# Shaping a minibinder against a Lactobacillaceae protein

Our target is a pyridoxamine 5'-phosphate oxidase N-terminal domain-containing protein from Lactobacillaceae.

Target sequence: MAKLTSEMKELFASEFPFLATADKNGNPKVGPKGSFKVYDDEHLAYVEWTGKEAFANLKASGKAAVAVASKPKNAGFRFEGTAHIYYPNSPEYTEAKEKGGFGDGIAIVVIDVERIYQLKASAQSDDLLDESVPARRG

Starting minibinder: QNLSPAEAAEDARNYREVAKLFLEITKLARAKGISNEEINRAFDEVLAKDYPPLQLRQEAEKMVRALQ

Predicted starting complex, target first:
Amino acid sequence: MAKLTSEMKELFASEFPFLATADKNGNPKVGPKGSFKVYDDEHLAYVEWTGKEAFANLKASGKAAVAVASKPKNAGFRFEGTAHIYYPNSPEYTEAKEKGGFGDGIAIVVIDVERIYQLKASAQSDDLLDESVPARRG
Amino acid sequence: QNLSPAEAAEDARNYREVAKLFLEITKLARAKGISNEEINRAFDEVLAKDYPPLQLRQEAEKMVRALQ
């Protein structure tokens, strides 16, 4: 698992997060998820209310990207990973509500953060900051 | 279409009730020995119907009754 730094958590708390997904045909969808927040150093989570739109894509592929960015701060991060969907009776749903302080919803979606990229208006945009798979090192 | 604040609040209430019903459905189904995979499949299937929130609640209520 990749780990979120304090800067990443602060930016995530101050900026509106966007979730990107794709359907089985590769059609992308990107939109705001206001309930998205840092769950812990290695996970992001949000509460799902409707079961529509991006949620259907997550069920189909399990793949998610989450972005936060601030133009005034010239700072931004993209978090990529695997989505896990927990319905209300699962122990993981109950734990996420207690640990994360979420309201009620039809599911809690937890993202295992696998890769973190820097986003900013510079030649260094998309620099890989962290990765959960160390195969390249060895 | 835009929803009034009252309509949005009603939808939110219905979705909250669905979350409680999903919990009840899972408890009842597990008591009958239904696997977690089957329970999740049932939730996936009812959500795939793309019901309006009141109708989704009504369908979840039917699922509870079928398990009682």

Every structure here is predicted, and every verdict on binding is computed from those structures rather than measured.

## The middle of the binder's first helix

We begin with Phe22Tyr, in the binder's first helix. The starting design has no reliable placement on the target, so we cannot say what Phe22 touches. The modeling suggests that this mutation loosens binding. The candidate cannot be placed either, which leaves the cost of the added hydroxyl unexplained, and the starting design remains the current lead.

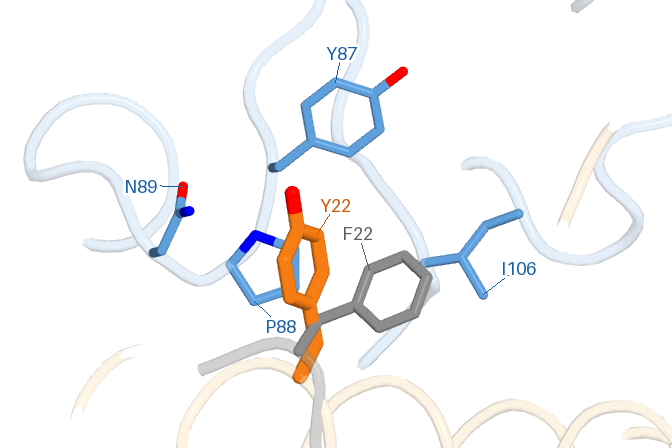
Phe22Tyr, with the old side chain in gray, the new one in orange, and target residues Tyr87, Pro88, Asn89 and Ile106 in blue. Here and below, any dashes link polar atoms that lie close in one sampled model; the text counts only contacts that most of the models share.

The next candidate combines Tyr15Lys and Phe22Met in that helix with Tyr51Ser in a loop, again with no known partners for the old residues. The thing to know about this trio is that it is predicted to weaken the interaction. Its position stays uncertain, and we cannot tell which lost aromatic ring matters.

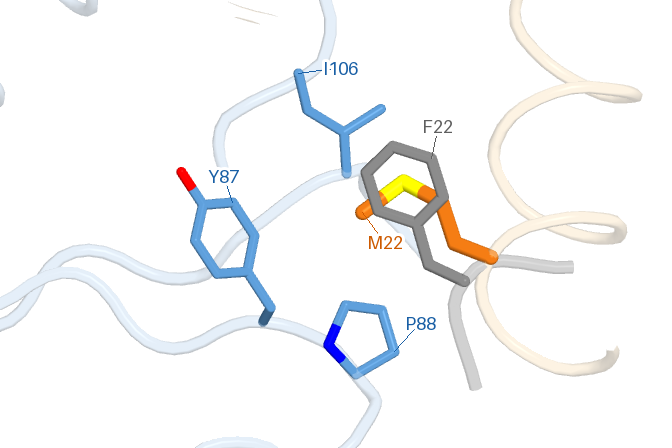
Phe22Met, shown with target residues Tyr87, Pro88 and Ile106.

Now take Leu23Lys, which puts a positive charge in place of a first-helix leucine whose contacts are unknown. Here is the call: predicted binding is up, and this becomes the current lead. The binder now settles into a definite position, where its Lys23 packs against the target's Pro88 and Asp104 and forms a salt bridge with that aspartate. The charge pair probably anchors the helix, despite the like charge of the target's Lys97 nearby.

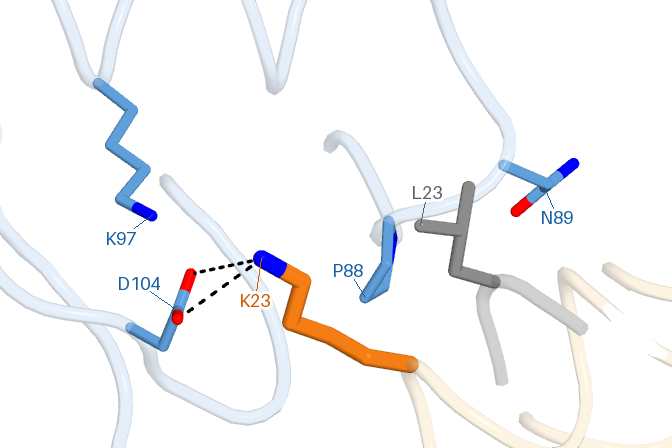
Leu23Lys, shown with target residues Pro88, Asn89, Lys97 and Asp104.

## Two helices and the target's loops

On the binder's second helix we try Asn40Thr. The asparagine rests on the target's Tyr87 and hydrogen-bonds to its Asn89. As for status, predicted affinity improves over the current lead, so we carry the threonine forward. Thr40 keeps both interactions. Elsewhere, binder Val18 gains packing against target Ile106, and the hydrogen bond from binder Asn36 to target Asn89 now involves the backbone. The compact, branched threonine may let both helices seat better.

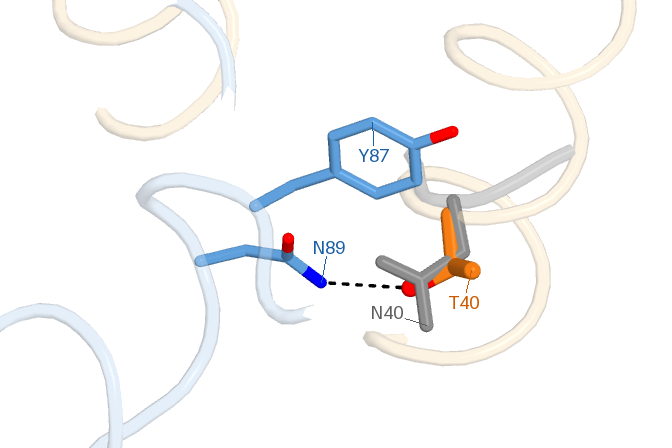
Asn40Thr, shown with target residues Tyr87 and Asn89.

Tyr15Phe removes the hydroxyl from a binder ring that lies against the target's Thr50. This candidate is predicted to bind much like the current lead, and we leave it behind. Phe15 still meets Thr50 and also reaches the target's Lys52, while binder Val18 loses its packing on Ile106. The hydroxyl seems to contribute little.

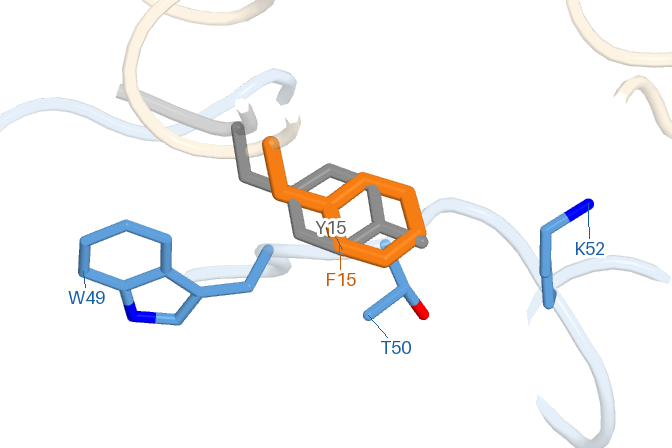
Tyr15Phe, shown with target residues Trp49, Thr50 and Lys52.

With Phe22Ile we return to the binder's Phe22, which we can now see nestled against the target's Pro88 and Ile106. The modeled complex suggests that this mutation greatly loosens binding relative to the current lead. The binder no longer has a dependable position. Isoleucine is hydrophobic too, so the reach and flat shape of the ring are probably what count.

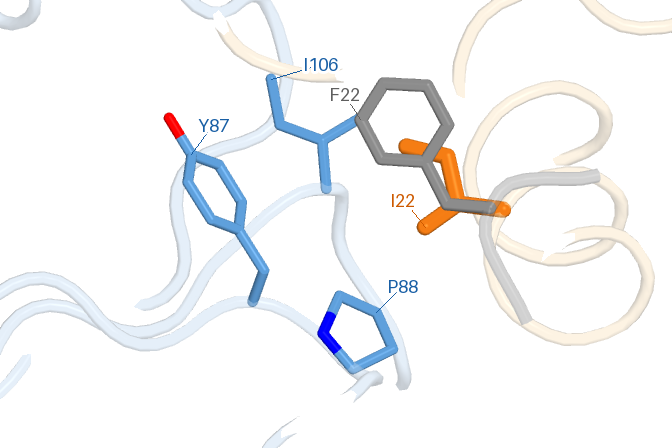
Phe22Ile, shown with target residues Tyr87, Pro88 and Ile106.

What about larger side chains, with Val18Tyr and Phe22Trp together? Both original residues touch the target's Ile106, and Phe22 also meets its Pro88. What you should know is that the pair sharply weakens the predicted interaction. Tyr18 reaches Pro88 and Ile106, but Trp22 only grazes the target's Pro88 and Asn89. The binder also loses the Lys23 salt bridge, the Thr40 hydrogen bond, and the backbone hydrogen bond between its Asp44 and target Lys59. The added bulk plausibly pries the surfaces apart, though we cannot blame either mutation alone.

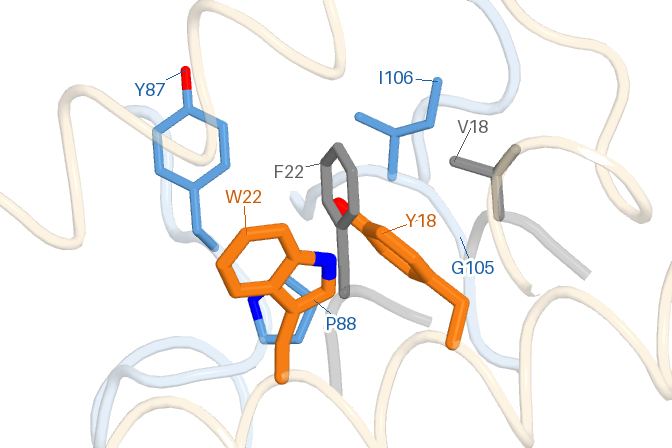
Val18Tyr and Phe22Trp, shown with target residues Tyr87, Pro88, Gly105 and Ile106.

Next come Phe22Ser, Asn36His and Leu47Val. Alongside Phe22 on the target's Pro88 and Ile106, the binder's second helix offers Asn36, with its backbone hydrogen bond to Asn89, and Leu47, which leans on Tyr87 and Ile106. The call here is that computed binding is far down. No trustworthy arrangement of the complex emerges. Shrinking two side chains around Ile106 could hollow out the hydrophobic contact, although the histidine may contribute as well.

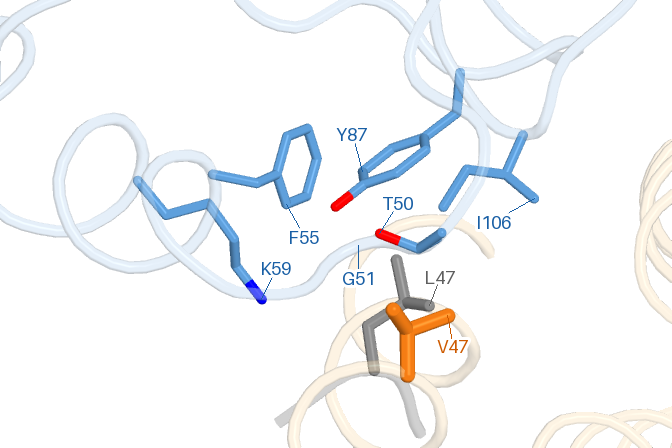
Leu47Val, with the candidate laid onto the earlier design's pose, among target residues including Phe55, Tyr87 and Ile106.

Ile39Leu moves the branch point of a second-helix side chain that sits against the target's Asn89. Its status is that predicted affinity is roughly retained, so the current lead stands. Leucine touches the same asparagine, which suggests that either shape serves here.

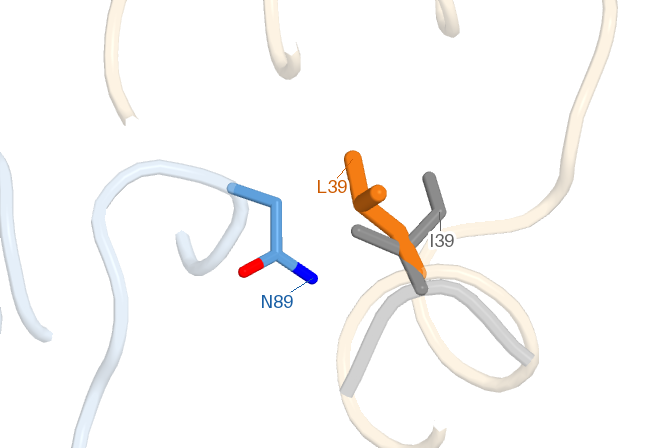
Ile39Leu, shown with target residue Asn89.

Now consider Ala19Leu, Lys23His and Ile39Ser. The binder's Ala19 lies against target Gly105, its Lys23 engages Pro88 and Asp104, and its Ile39 touches Asn89. This candidate is predicted to be a far weaker binder than the current lead, and it cannot be placed with any certainty. Leucine may crowd the glycine, the mostly neutral histidine is a poor substitute in a salt bridge, and serine offers little packing. We cannot separate those possibilities.

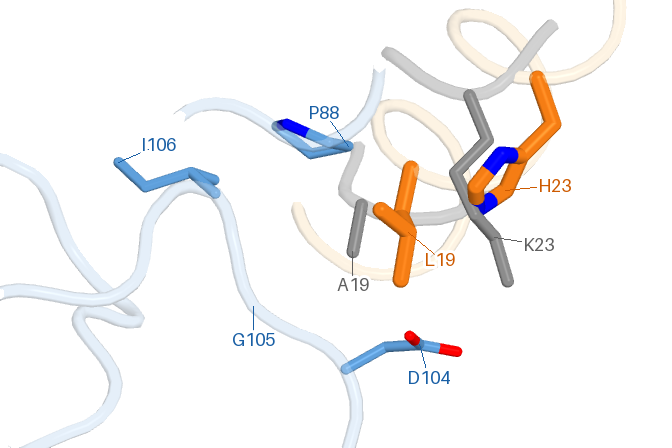
Ala19Leu and Lys23His, shown with target residues Pro88, Asp104, Gly105 and Ile106.

## Polar contacts and the surrounding surface

Asp44Gln removes a charge from the second helix. The binder's Asp44 packs against target Lys59 and Tyr87, with a salt bridge and a backbone hydrogen bond to the lysine and a hydrogen bond to the tyrosine. The modeled complex points to looser binding than the current lead's. Gln44 keeps only the packing on Tyr87, and the binder's Val18 and Leu47 lose packing too. A longer, neutral side chain apparently cannot hold the lysine and tyrosine at once.

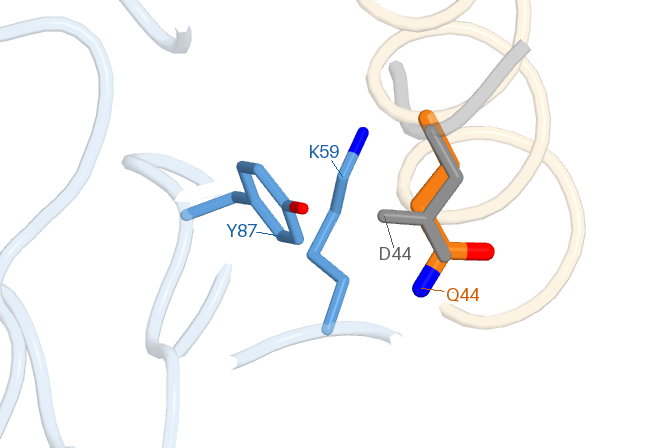
Asp44Gln, shown with target residues Lys59 and Tyr87.

Back on the first helix, we pair Tyr15Gln with Arg30Lys. The tyrosine rests on target Thr50, while the arginine lies along target Asn89 and hydrogen-bonds to its backbone. The thing to know is that this pair strengthens the predicted interaction and becomes the current lead. Gln15 only brushes the target's Trp49 and Thr50, Lys30 preserves the arginine's contacts, and binder Lys23 adds packing to its salt bridge with Asp104. That closer fit may help, but the contacts do not reveal which mutation is responsible.

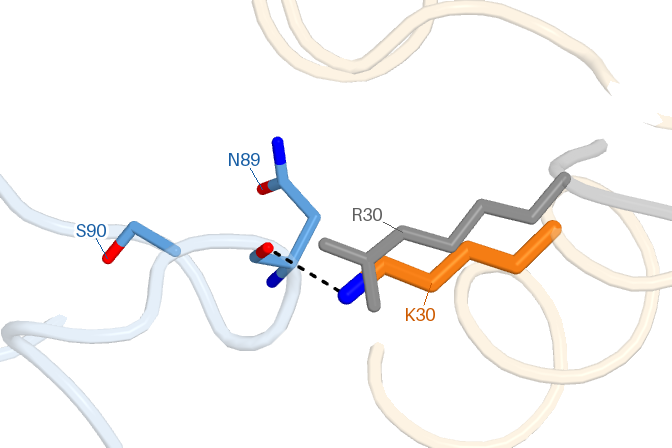
Arg30Lys, shown with target residues Asn89 and Ser90.

Arg16Lys makes the same exchange of positive side chains at a first-helix position that just skims the target's Trp49. Here the call is that predicted binding is flat, and the current lead stays. Lysine makes equally faint contact, so there is probably little to gain or lose.

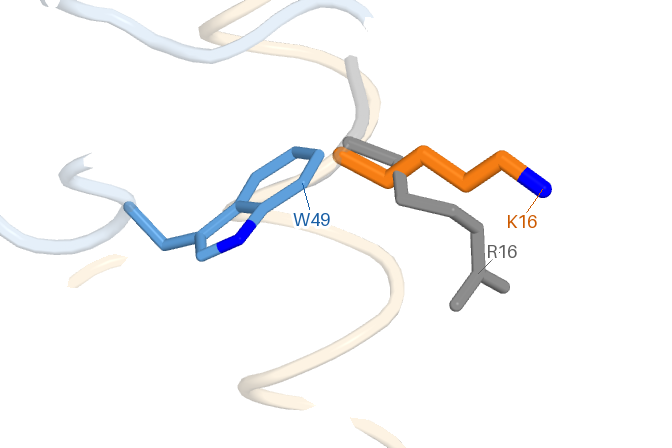
Arg16Lys, shown with target residue Trp49.

Arg16Lys appears again, now with Thr26Val and Pro52Ser. The binder's Thr26, in the first helix, presses on target Pro88 and Asn89, whereas its Arg16 and loop residue Pro52 hardly reach target Trp49 and Lys52, respectively. The status this time is improved predicted affinity, and all three mutations enter the current lead. The new residues keep the same partners, although binder Phe22 loses its packing on Pro88 and binder Asp50 loses a backbone hydrogen bond to target Lys52. Since Arg16Lys alone makes little difference, the other two are likelier contributors. Valine replaces a hydroxyl with a methyl group, which may suit the target's proline ring, but no candidate tests it alone.

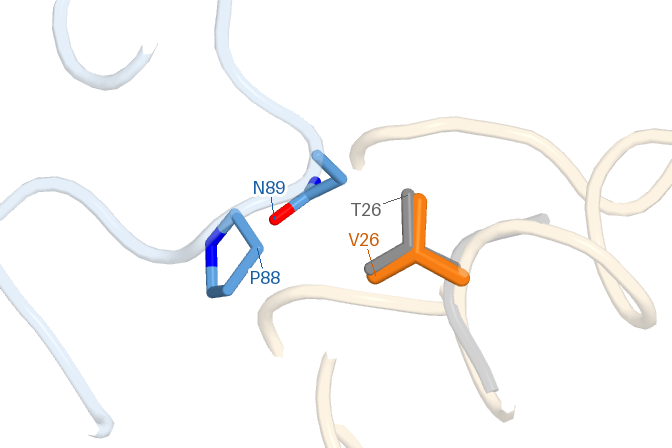
Thr26Val, shown with target residues Pro88 and Asn89.

Val18Ile and Asp44Gly change both helices, where the valine meets target Ile106 and the aspartate holds target Lys59 and Tyr87. The modeled complex suggests much looser binding than the current lead's. Ile18 scarcely contacts Ile106, and Gly44 retains only the backbone hydrogen bond to Lys59. Losing the carboxylate is a likely cause, in keeping with Asp44Gln, though glycine's flexibility and the larger isoleucine could add to the cost.

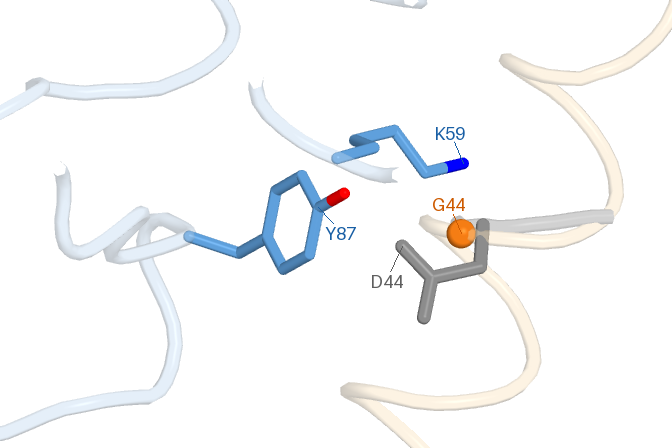
Asp44Gly, shown with target residues Lys59 and Tyr87.

Ala66Glu adds a negative charge to the binder's third helix, where the alanine has no consistent contact with the target. This candidate is expected to bind about as well as the current lead, and we do not keep it. The glutamate finds no steady partner either, presumably because it lies away from the interface.

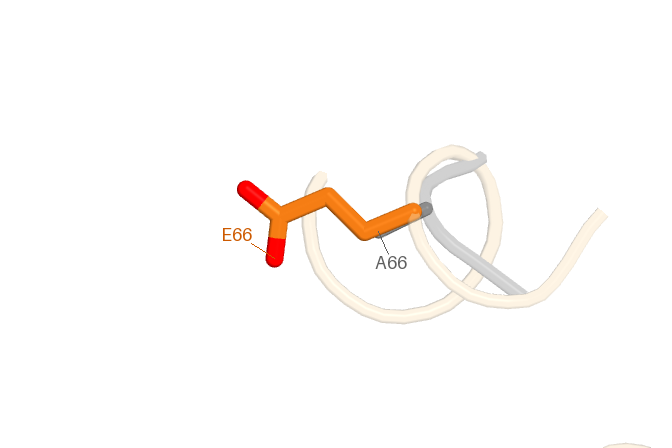
Ala66Glu, with no target residue close enough to be drawn.

## The whole interface

Our best design carries Tyr15Gln, Arg16Lys, Leu23Lys, Thr26Val, Arg30Lys, Asn40Thr and Pro52Ser. It is predicted to bind far better than the starting design, through a confidently modeled interface.

Its sequence: QNLSPAEAAEDARNQKEVAKLFKEIVKLAKAKGISNEEITRAFDEVLAKDYSPLQLRQEAEKMVRALQ

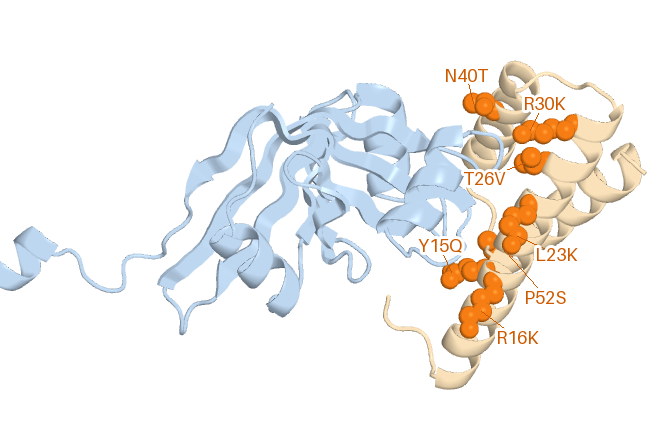
The whole complex, with the target in pale blue, the binder in pale orange, and side chains that differ from the start as orange spheres.

So what does this target want? The predictions favor a hydrophobic patch, made of binder Val18, Phe22, Phe43 and Leu47, over the target's Ile106 and Tyr87, with a small Ala19 against its Gly105 and Trp49. At position 22 they favor phenylalanine, as every candidate that replaces it fares worse.

Around that patch, they favor complementary charges: binder Lys23 for target Asp104, and binder Asp44 for target Lys59. The binder's Asp50 and Tyr51 also hold the target's Lys52, though neither is tested alone. Along the target loop from Tyr87 to Asn89, the favored binder offers threonine at 40, isoleucine or leucine at 39, and a backbone hydrogen bond at 36, with Val26 and Lys30 supported only as parts of combinations.

The predictions argue against giving up either the Lys23 or the Asp44 salt bridge and, mostly on the evidence of combined mutations, against markedly enlarging or shrinking the side chains that face the target's Gly105 and Ile106.